# Antibody Fv variants against a UPF0033 domain

The target is a UPF0033 domain-containing protein from Actinomycetes.

Target sequence: MSHVVDARGKRCPLPVIMLAKLAANQPPGTRIEVLADDPAAAVDIPAWCRMRGHTFVAAAGDAYTVELKG

Starting Fv, with heavy (HC) and light (LC) chains each numbered sequentially: VH: QVQLVQSGAEVKKPGASVKVSCKASGYTFSDALINWVRQAPGQGLEWMGWISPEYGLPNYAQKVQGRVTMTADTSTSTAYMDLRSLRSDDTAVYYCAREVLIPQPEYDSVWGQGTTVTVSS VL: DIVMTQTPLSLSVTPGQPASISCKSSQSLLHSPGIYFLYWYLQKPGQPPQLLIYKASNRASGVPDRFSGSGSGTDFTLKISRVEAEDVGIYYCMQDLGLTYTFGQGTKVEIK

Co-folded model of the target and the binder:
């Protein structure tokens, strides 16, 4: 099941913090879409995935898709 | 195991400042936000803001914006809340509380013991 | 800010009887399908608050199964199936959907 974090209008690192808040108690394999219009999100969201062991799935415009590792 | 230990009670005059500390142990300090919540005598809980130790980024409640500074020292695993231009209605117990940002074996919320701040002339 | 309104504000219960507390939010707390950013806390006399329920319906670690949370959208309920003496205190709902967290006013639960 997909989950969406709408962080448009927020400057980094807020989109990553909002993503982390949702992710903290979700099961492995959960896909989360983050909507972020701060250009730094293109760097910060993949970096967060690497740091936490999650998969960065895709980016399209302002939308970033991640998949949680367990 | 997880513990938040706050600094001791403070008595202040109007116009002064107070800085409350919150020392964390038993977990990786940067993995969680530290929230600050206060409770005036006989009143409910009022959220003041949080600090992200990982990013050094605070987020404040609008009511205290401009008077509060929240910081975190990762080398000592300690969060601080500095409230300036104190008024009598700032008299309250101030709590720090952990908000976990990574999966844990059990979902839990840990609060400090509280710090009483009394503002009187 | 999202306003959280609890009813009743005070509740006197005979031991062993059920109790129910309502929390209504000024806007939906739905984040994503099935996920509501709604929490219940208990503050026992002289203690800091402790988490009972997270994400509307999940019991926190160590919380007895007589506590249950339910609800969706803007309407949430905490139920205690059989109130015990140790359940005395003030119950708060809280939301963290937005960047500004807000608490309800509290519901004081007492033993008759």
């Amino acid at each position: 099941m997909s989950h969406v974090v709408d962080a448009r209008g927020k400057r980094c690192p807020l989109p990553v913090i909002m993503l982390a808040k949702l992710a903290a108690n979700q099961p492995p394999g959960t896909r989360i879409e983050v909507l972020a219009d701060d250009p730094a999100a293109a760097v910060d969201i993949p970096a967060w995935c690497r740091m936490r062991g999650h998969t960065f799935v895709a980016a399209a415009g302002d939308a970033y898709t991640v998949e949680l590792k367990g | 195991q997880v513990q938040l230990v706050q600094s001791g009670a403070e008595v202040k005059k109007p116009g002064a400042s107070v800085k409350v500390s919150c020392k964390a142990s038993g977990y990786t300090f940067s993995d969680a936000l530290i929230n600050w919540v206060r409770q005036a005598p006989g009143q409910g809980l009022e959220w003041m803001g949080w600090i992200s130790p990982e990013y050094g980024l605070p987020n404040y409640a609008q009511k205290v914006q401009g008077r509060v500074t929240m910081t975190a020292d990762t080398s000592t695993s300690t969060a601080y809340m500095d409230l300036r231009s104190l008024r009598s209605d700032d008299t309250a117990v101030y709590y720090c509380a952990r908000e976990v940002l990574i999966p844990q074996p059990e979902y839990d919320s840990v609060w400090g013991q509280g710090t009483t701040v009394t503002v009187s002339s | 800010d999202i306003v959280m309104t609890q009813t009743p504000l005070s509740l006197s219960v005979t031991p062993g009887q059920p109790a129910s507390i309502s929390c209504k939010s000024s806007q939906s707390l739905l984040h994503s399908p099935g996920i509501y950013f709604l929490y219940w806390y208990l503050q026992k006399p002289g203690q800091p608050p402790q988490l009972l329920i997270y994400k509307a319906s999940n019991r926190a670690s160590g919380v007895p199964d007589r506590f249950s949370g339910s609800g969706s959208g803007t309407d949430f309920t905490l139920k205690i199936s059989r109130v015990e003496a140790e359940d005395v205190g003030i119950y708060y709902c809280m939301q963290d959907l937005g960047l500004t967290y807000t608490f309800g006013q509290g519901t004081k639960v007492e033993i008759k």

All structures and binding effects here are computed predictions that await experimental testing.

## Candidate 1

Changing LC histidine 31 to leucine in CDR-L1 is predicted to boost binding. Histidine hydrogen-bonds to the target's Val4 backbone and touches Val5 and Leu22. Leucine keeps only the Leu22 contact, so a nonpolar partner may suit that residue better. This candidate becomes the baseline.

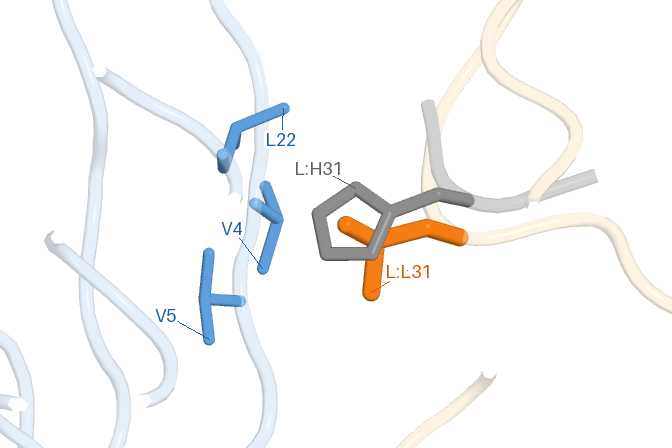
LC histidine 31 (gray) to leucine (orange), with target Val4, Val5 and Leu22 (blue). Each close-up shows one of several predicted models, with close polar atoms joined by dashes; the text counts only contacts that most of the models share.

## Candidate 2

LC isoleucine 35 to methionine, also in CDR-L1, leaves predicted binding essentially unchanged. Isoleucine rests against target His3, whereas methionine only grazes Asn25, suggesting that this packing is dispensable. The baseline stands.

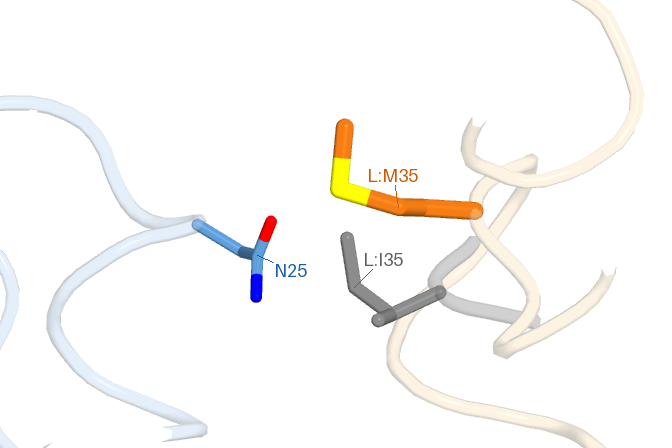
LC isoleucine 35 to methionine near target Asn25, with the old binder overlaid on the new pose.

## Candidate 3

Together, HC proline 103 to histidine and LC serine 32 to isoleucine are predicted to destabilize the complex severely. The CDR-H3 proline contacts target Ala24, and the CDR-L1 serine hydrogen-bonds to target His3. The variant cannot be placed reliably, leaving the cause unresolved, and both substitutions are dropped.

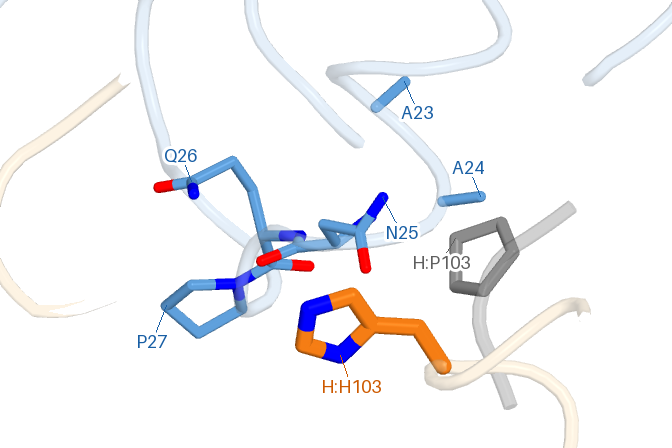
HC proline 103 to histidine, with target Ala23 through Pro27.

## Candidate 4

Pairing HC tyrosine 55 to proline with HC glutamate 99 to arginine is predicted to diminish binding. The CDR-H2 tyrosine covers target Pro13 and Ile17, while the CDR-H3 glutamate forms a salt bridge with target Lys21. The variant sits differently: proline meets Lys21, and arginine hydrogen-bonds to the target's Cys12 backbone near Arg11. Lost packing and unfavorable charge could both contribute. Neither substitution is kept.

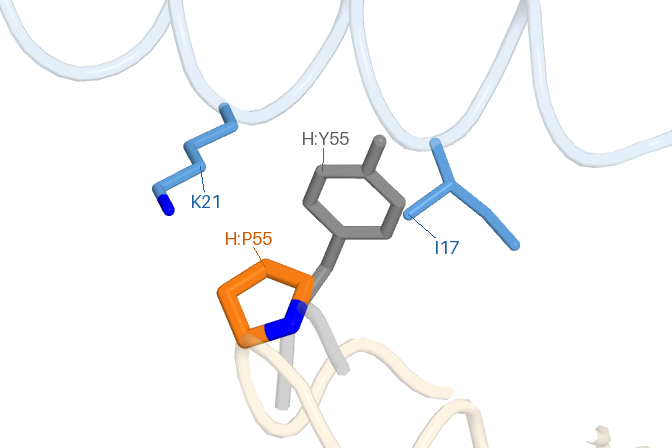
HC tyrosine 55 to proline near target Ile17 and Lys21, with the old binder overlaid on the new pose.

## Candidate 5

Predicted binding falls sharply with HC tryptophan 50 to tyrosine plus LC leucine 99 to isoleucine. In the baseline, the CDR-H2 tryptophan lies against target Leu14 and Ile17, and the CDR-L3 leucine against Lys10, Leu14 and Met18. This largely nonpolar surface may demand particular shapes, but the variant yields no dependable structure to inspect and is set aside.

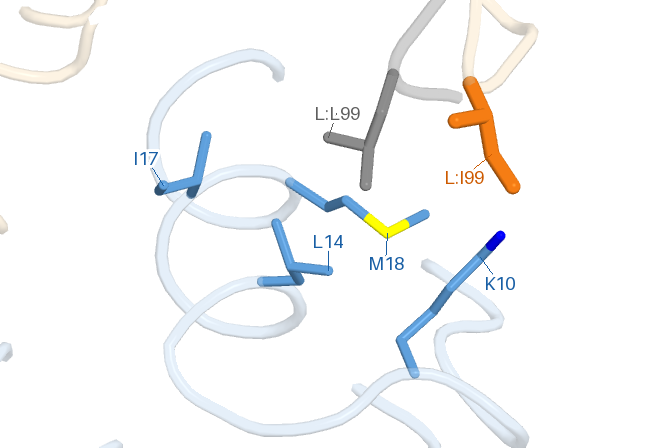
LC leucine 99 to isoleucine, overlaid on the earlier pose, with target Lys10, Leu14, Ile17 and Met18.

## Candidate 6

In CDR-H2, HC leucine 57 to tyrosine is predicted to stabilize the complex. Both side chains contact target Pro13 and Leu14, but an aromatic face plausibly fits the proline ring better. Although LC Lys55 stops packing against target Asn25, this candidate becomes the baseline.

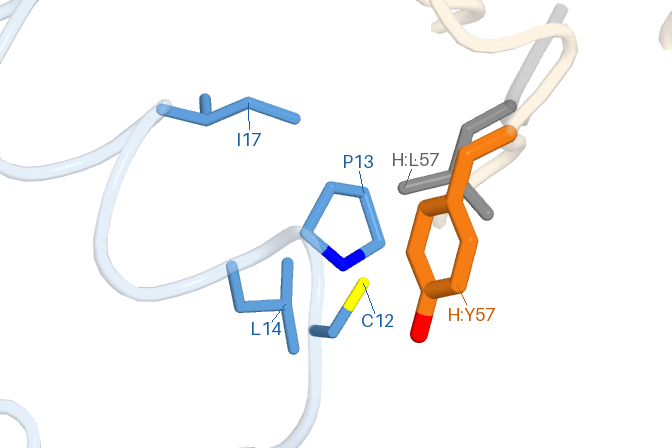
HC leucine 57 to tyrosine, with target Cys12, Pro13, Leu14 and Ile17.

## Candidate 7

HC tyrosine 55 to phenylalanine makes little difference to predicted stability. The ring keeps target Pro13 and Ile17 and adds Val16, while LC Phe37 loses target Leu22. The hydroxyl appears unnecessary, though the baseline retains tyrosine.

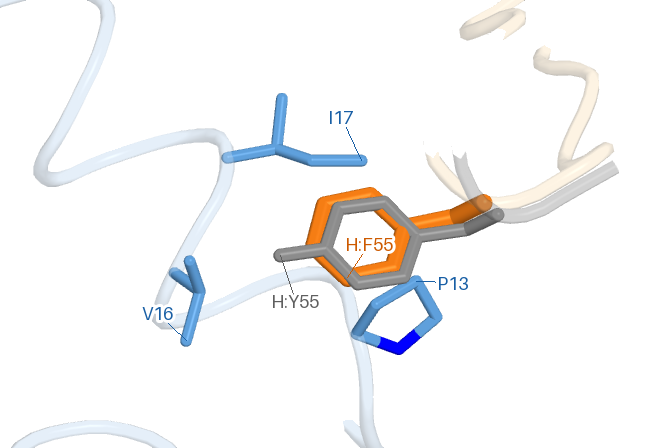
HC tyrosine 55 to phenylalanine, with target Pro13, Val16 and Ile17.

## Candidate 8

Changing LC serine 32 to leucine is predicted to diminish binding greatly. Leucine still touches target His3 and also reaches Leu22, but cannot form serine's hydrogen bond to His3. Extra nonpolar bulk seems a poor exchange for the hydroxyl, and serine stays.

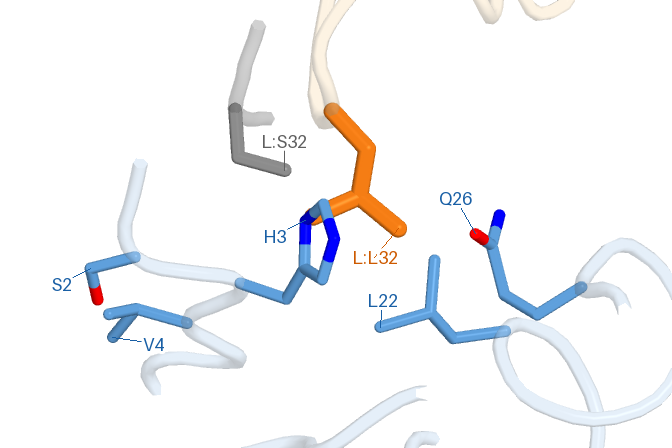
LC serine 32 to leucine, with target His3, Leu22 and Gln26.

## Candidate 9

Combining HC tyrosine 55 to phenylalanine with LC serine 32 to threonine is predicted to be neutral. Phenylalanine again covers target Pro13, Val16 and Ile17. Threonine touches target His3 without the hydrogen bond, suggesting that small size or polarity matters more than that particular bond. The baseline is unchanged.

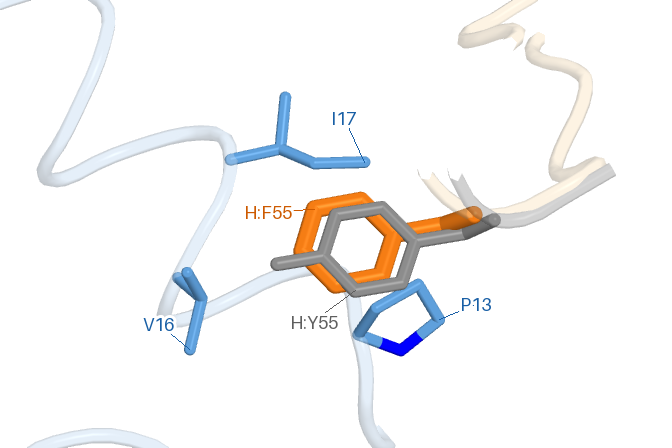
HC tyrosine 55 to phenylalanine beside target Pro13, Val16 and Ile17.

## Candidate 10

HC glutamate 54 to tyrosine with LC phenylalanine 37 to methionine is predicted to stabilize the complex greatly. In CDR-H2, a salt bridge to target Arg52 gives way to tyrosine packing against Met51, often a favorable pairing of ring and sulfur. In CDR-L1, methionine contacts target Asn25 where phenylalanine contacted Leu22.

Other contacts rearrange. LC Ser32 leaves target His3 to hydrogen-bond with Gln26. Target Asn25 loses HC Tyr107 but gains packing from LC Leu31 and a hydrogen bond from LC Lys55. Neither substitution can be credited alone, and both enter the baseline.

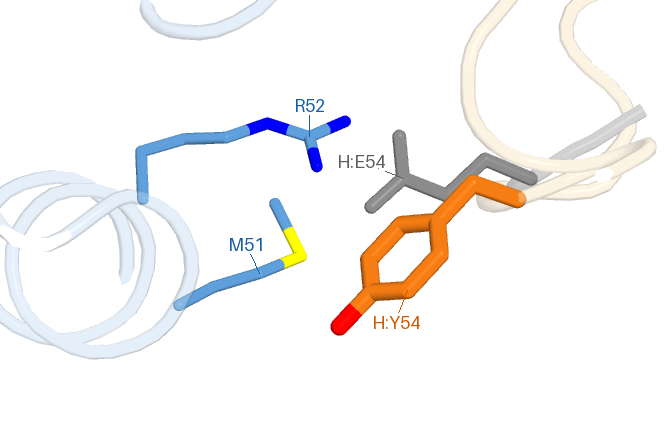
HC glutamate 54 to tyrosine, with target Met51 and Arg52.

## Candidate 11

LC serine 32 to alanine is predicted to destabilize the complex. Alanine merely brushes target Gln26, to which serine hydrogen-bonds, and HC Leu101 loses contact with target Lys21. Small size alone therefore seems insufficient, and serine is retained.

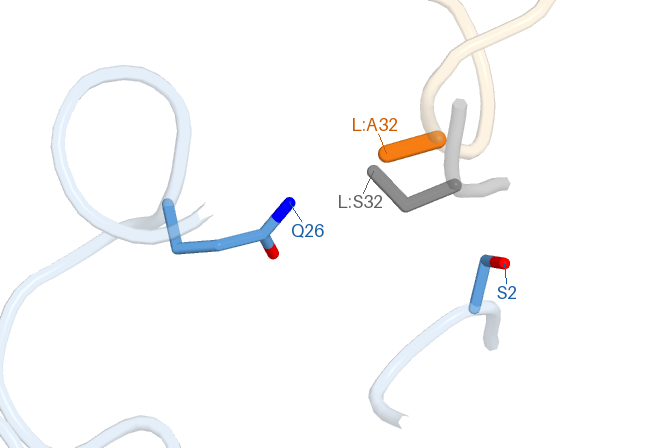
LC serine 32 to alanine, with target Ser2 and Gln26.

## Candidate 12

Jointly, HC serine 52 to isoleucine and LC methionine 37 to histidine are predicted to diminish binding steeply. The CDR-H2 serine only skims target Ile17, while the methionine rests on Asn25. Without a trustworthy model of the variant complex, the contacts cannot explain the loss. The baseline stands.

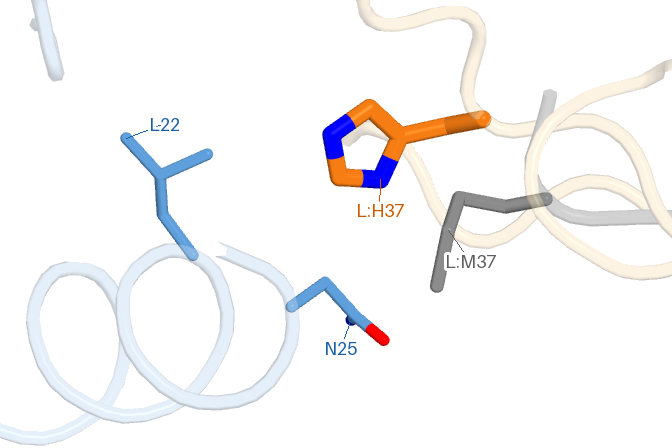
LC methionine 37 to histidine, with target Leu22 and Asn25.

## Candidate 13

With HC tyrosine 57 to phenylalanine and LC leucine 31 to tryptophan, the complex is predicted to be far less stable. Phenylalanine preserves contact with target Pro13 and Leu14. Tryptophan keeps target Leu22 but leaves Asn25 for His3, Val4 and Val5, bonding to the Val4 backbone.

Despite some new packing elsewhere, LC Ser32 loses its bond to target Gln26, and LC Met37 and Lys55 lose interactions with Asn25. The bulky indole may displace this network, although the missing tyrosine hydroxyl could also matter. Both substitutions are dropped.

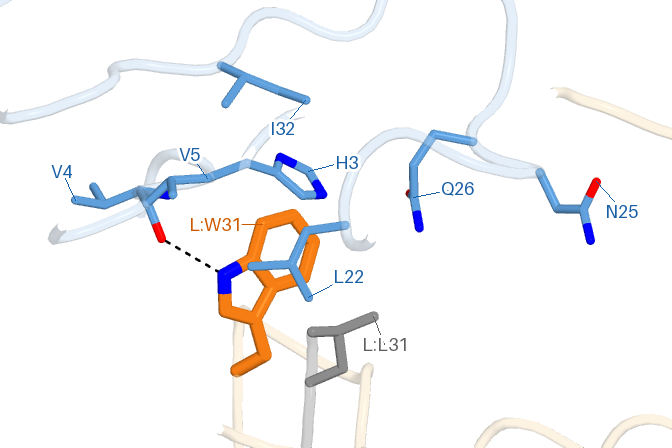
LC leucine 31 to tryptophan, with target His3, Val4, Val5, Leu22, Asn25 and Gln26.

## Candidate 14

Changing LC tyrosine 101 to isoleucine in CDR-L3 leaves predicted binding about level. Tyrosine's hydrogen bond to target Lys21 disappears, and isoleucine finds no lasting partner. LC Asp96 gains a salt bridge to that lysine, which may compensate. Tyrosine remains in the baseline.

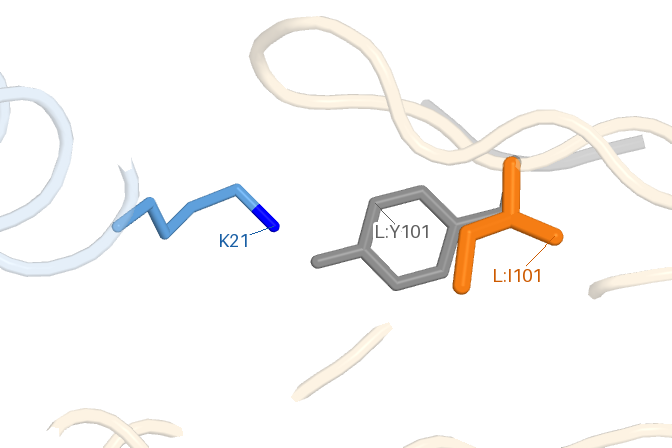
LC tyrosine 101 to isoleucine, with target Lys21.

## Candidate 15

HC tryptophan 50 to isoleucine plus HC tyrosine 57 to methionine is predicted to destabilize the complex severely. Isoleucine loses tryptophan's contact with target Ile17, and methionine meets Cys12 and Pro13 instead of Pro13 and Leu14.

The binder shifts: HC Leu33 reaches target Ile17, HC Tyr55 leaves target Pro13 and Ile17 for Asp44, and HC Glu99 loses its bridge to target Lys21. One or both rings probably help seat the heavy chain. Neither substitution is kept.

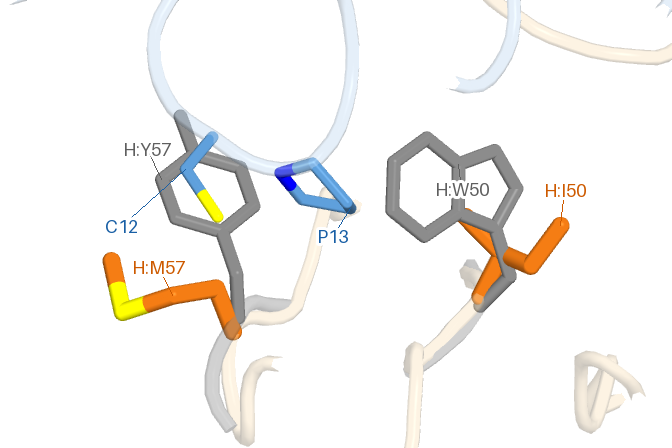
HC tyrosine 57 to methionine and tryptophan 50 to isoleucine, with target Cys12 and Pro13 and the old binder overlaid on the new pose.

## What the predictions favor

Candidate 10 is the best overall and is predicted to bind far better than the start. It carries the substituted residues HC Tyr54, HC Tyr57, LC Leu31 and LC Met37.

Final sequence: VH: QVQLVQSGAEVKKPGASVKVSCKASGYTFSDALINWVRQAPGQGLEWMGWISPYYGYPNYAQKVQGRVTMTADTSTSTAYMDLRSLRSDDTAVYYCAREVLIPQPEYDSVWGQGTTVTVSS VL: DIVMTQTPLSLSVTPGQPASISCKSSQSLLLSPGIYMLYWYLQKPGQPPQLLIYKASNRASGVPDRFSGSGSGTDFTLKISRVEAEDVGIYYCMQDLGLTYTFGQGTKVEIK

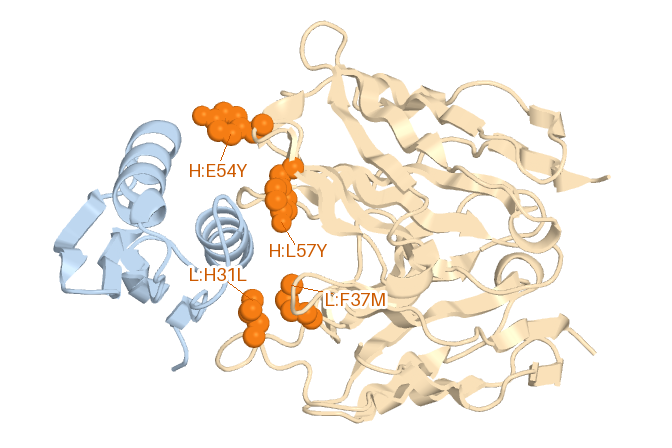
The final complex, with the target pale blue, the binder pale orange and side chains that differ from the start as orange spheres.

The predictions favor aromatic side chains at HC 50, 55 and 57 over the target's nonpolar Pro13, Leu14, Val16 and Ile17, with LC Leu99 alongside. Target Lys21 and Arg52 retain acidic partners in HC Glu99 and HC Asp31, respectively. HC Tyr54 and LC Met37 are favored as a pair. Around target Leu22, Asn25 and Gln26, the models prefer leucine at LC 31 and a small hydroxyl-bearing residue at LC 32, while LC 35 and 101 show some tolerance.

The predictions argue against nonpolar replacements at LC 32. Less certainly, because the evidence comes from paired substitutions, they also disfavor shrinking HC Trp50, reversing the charge at HC 99 and placing tryptophan at LC 31.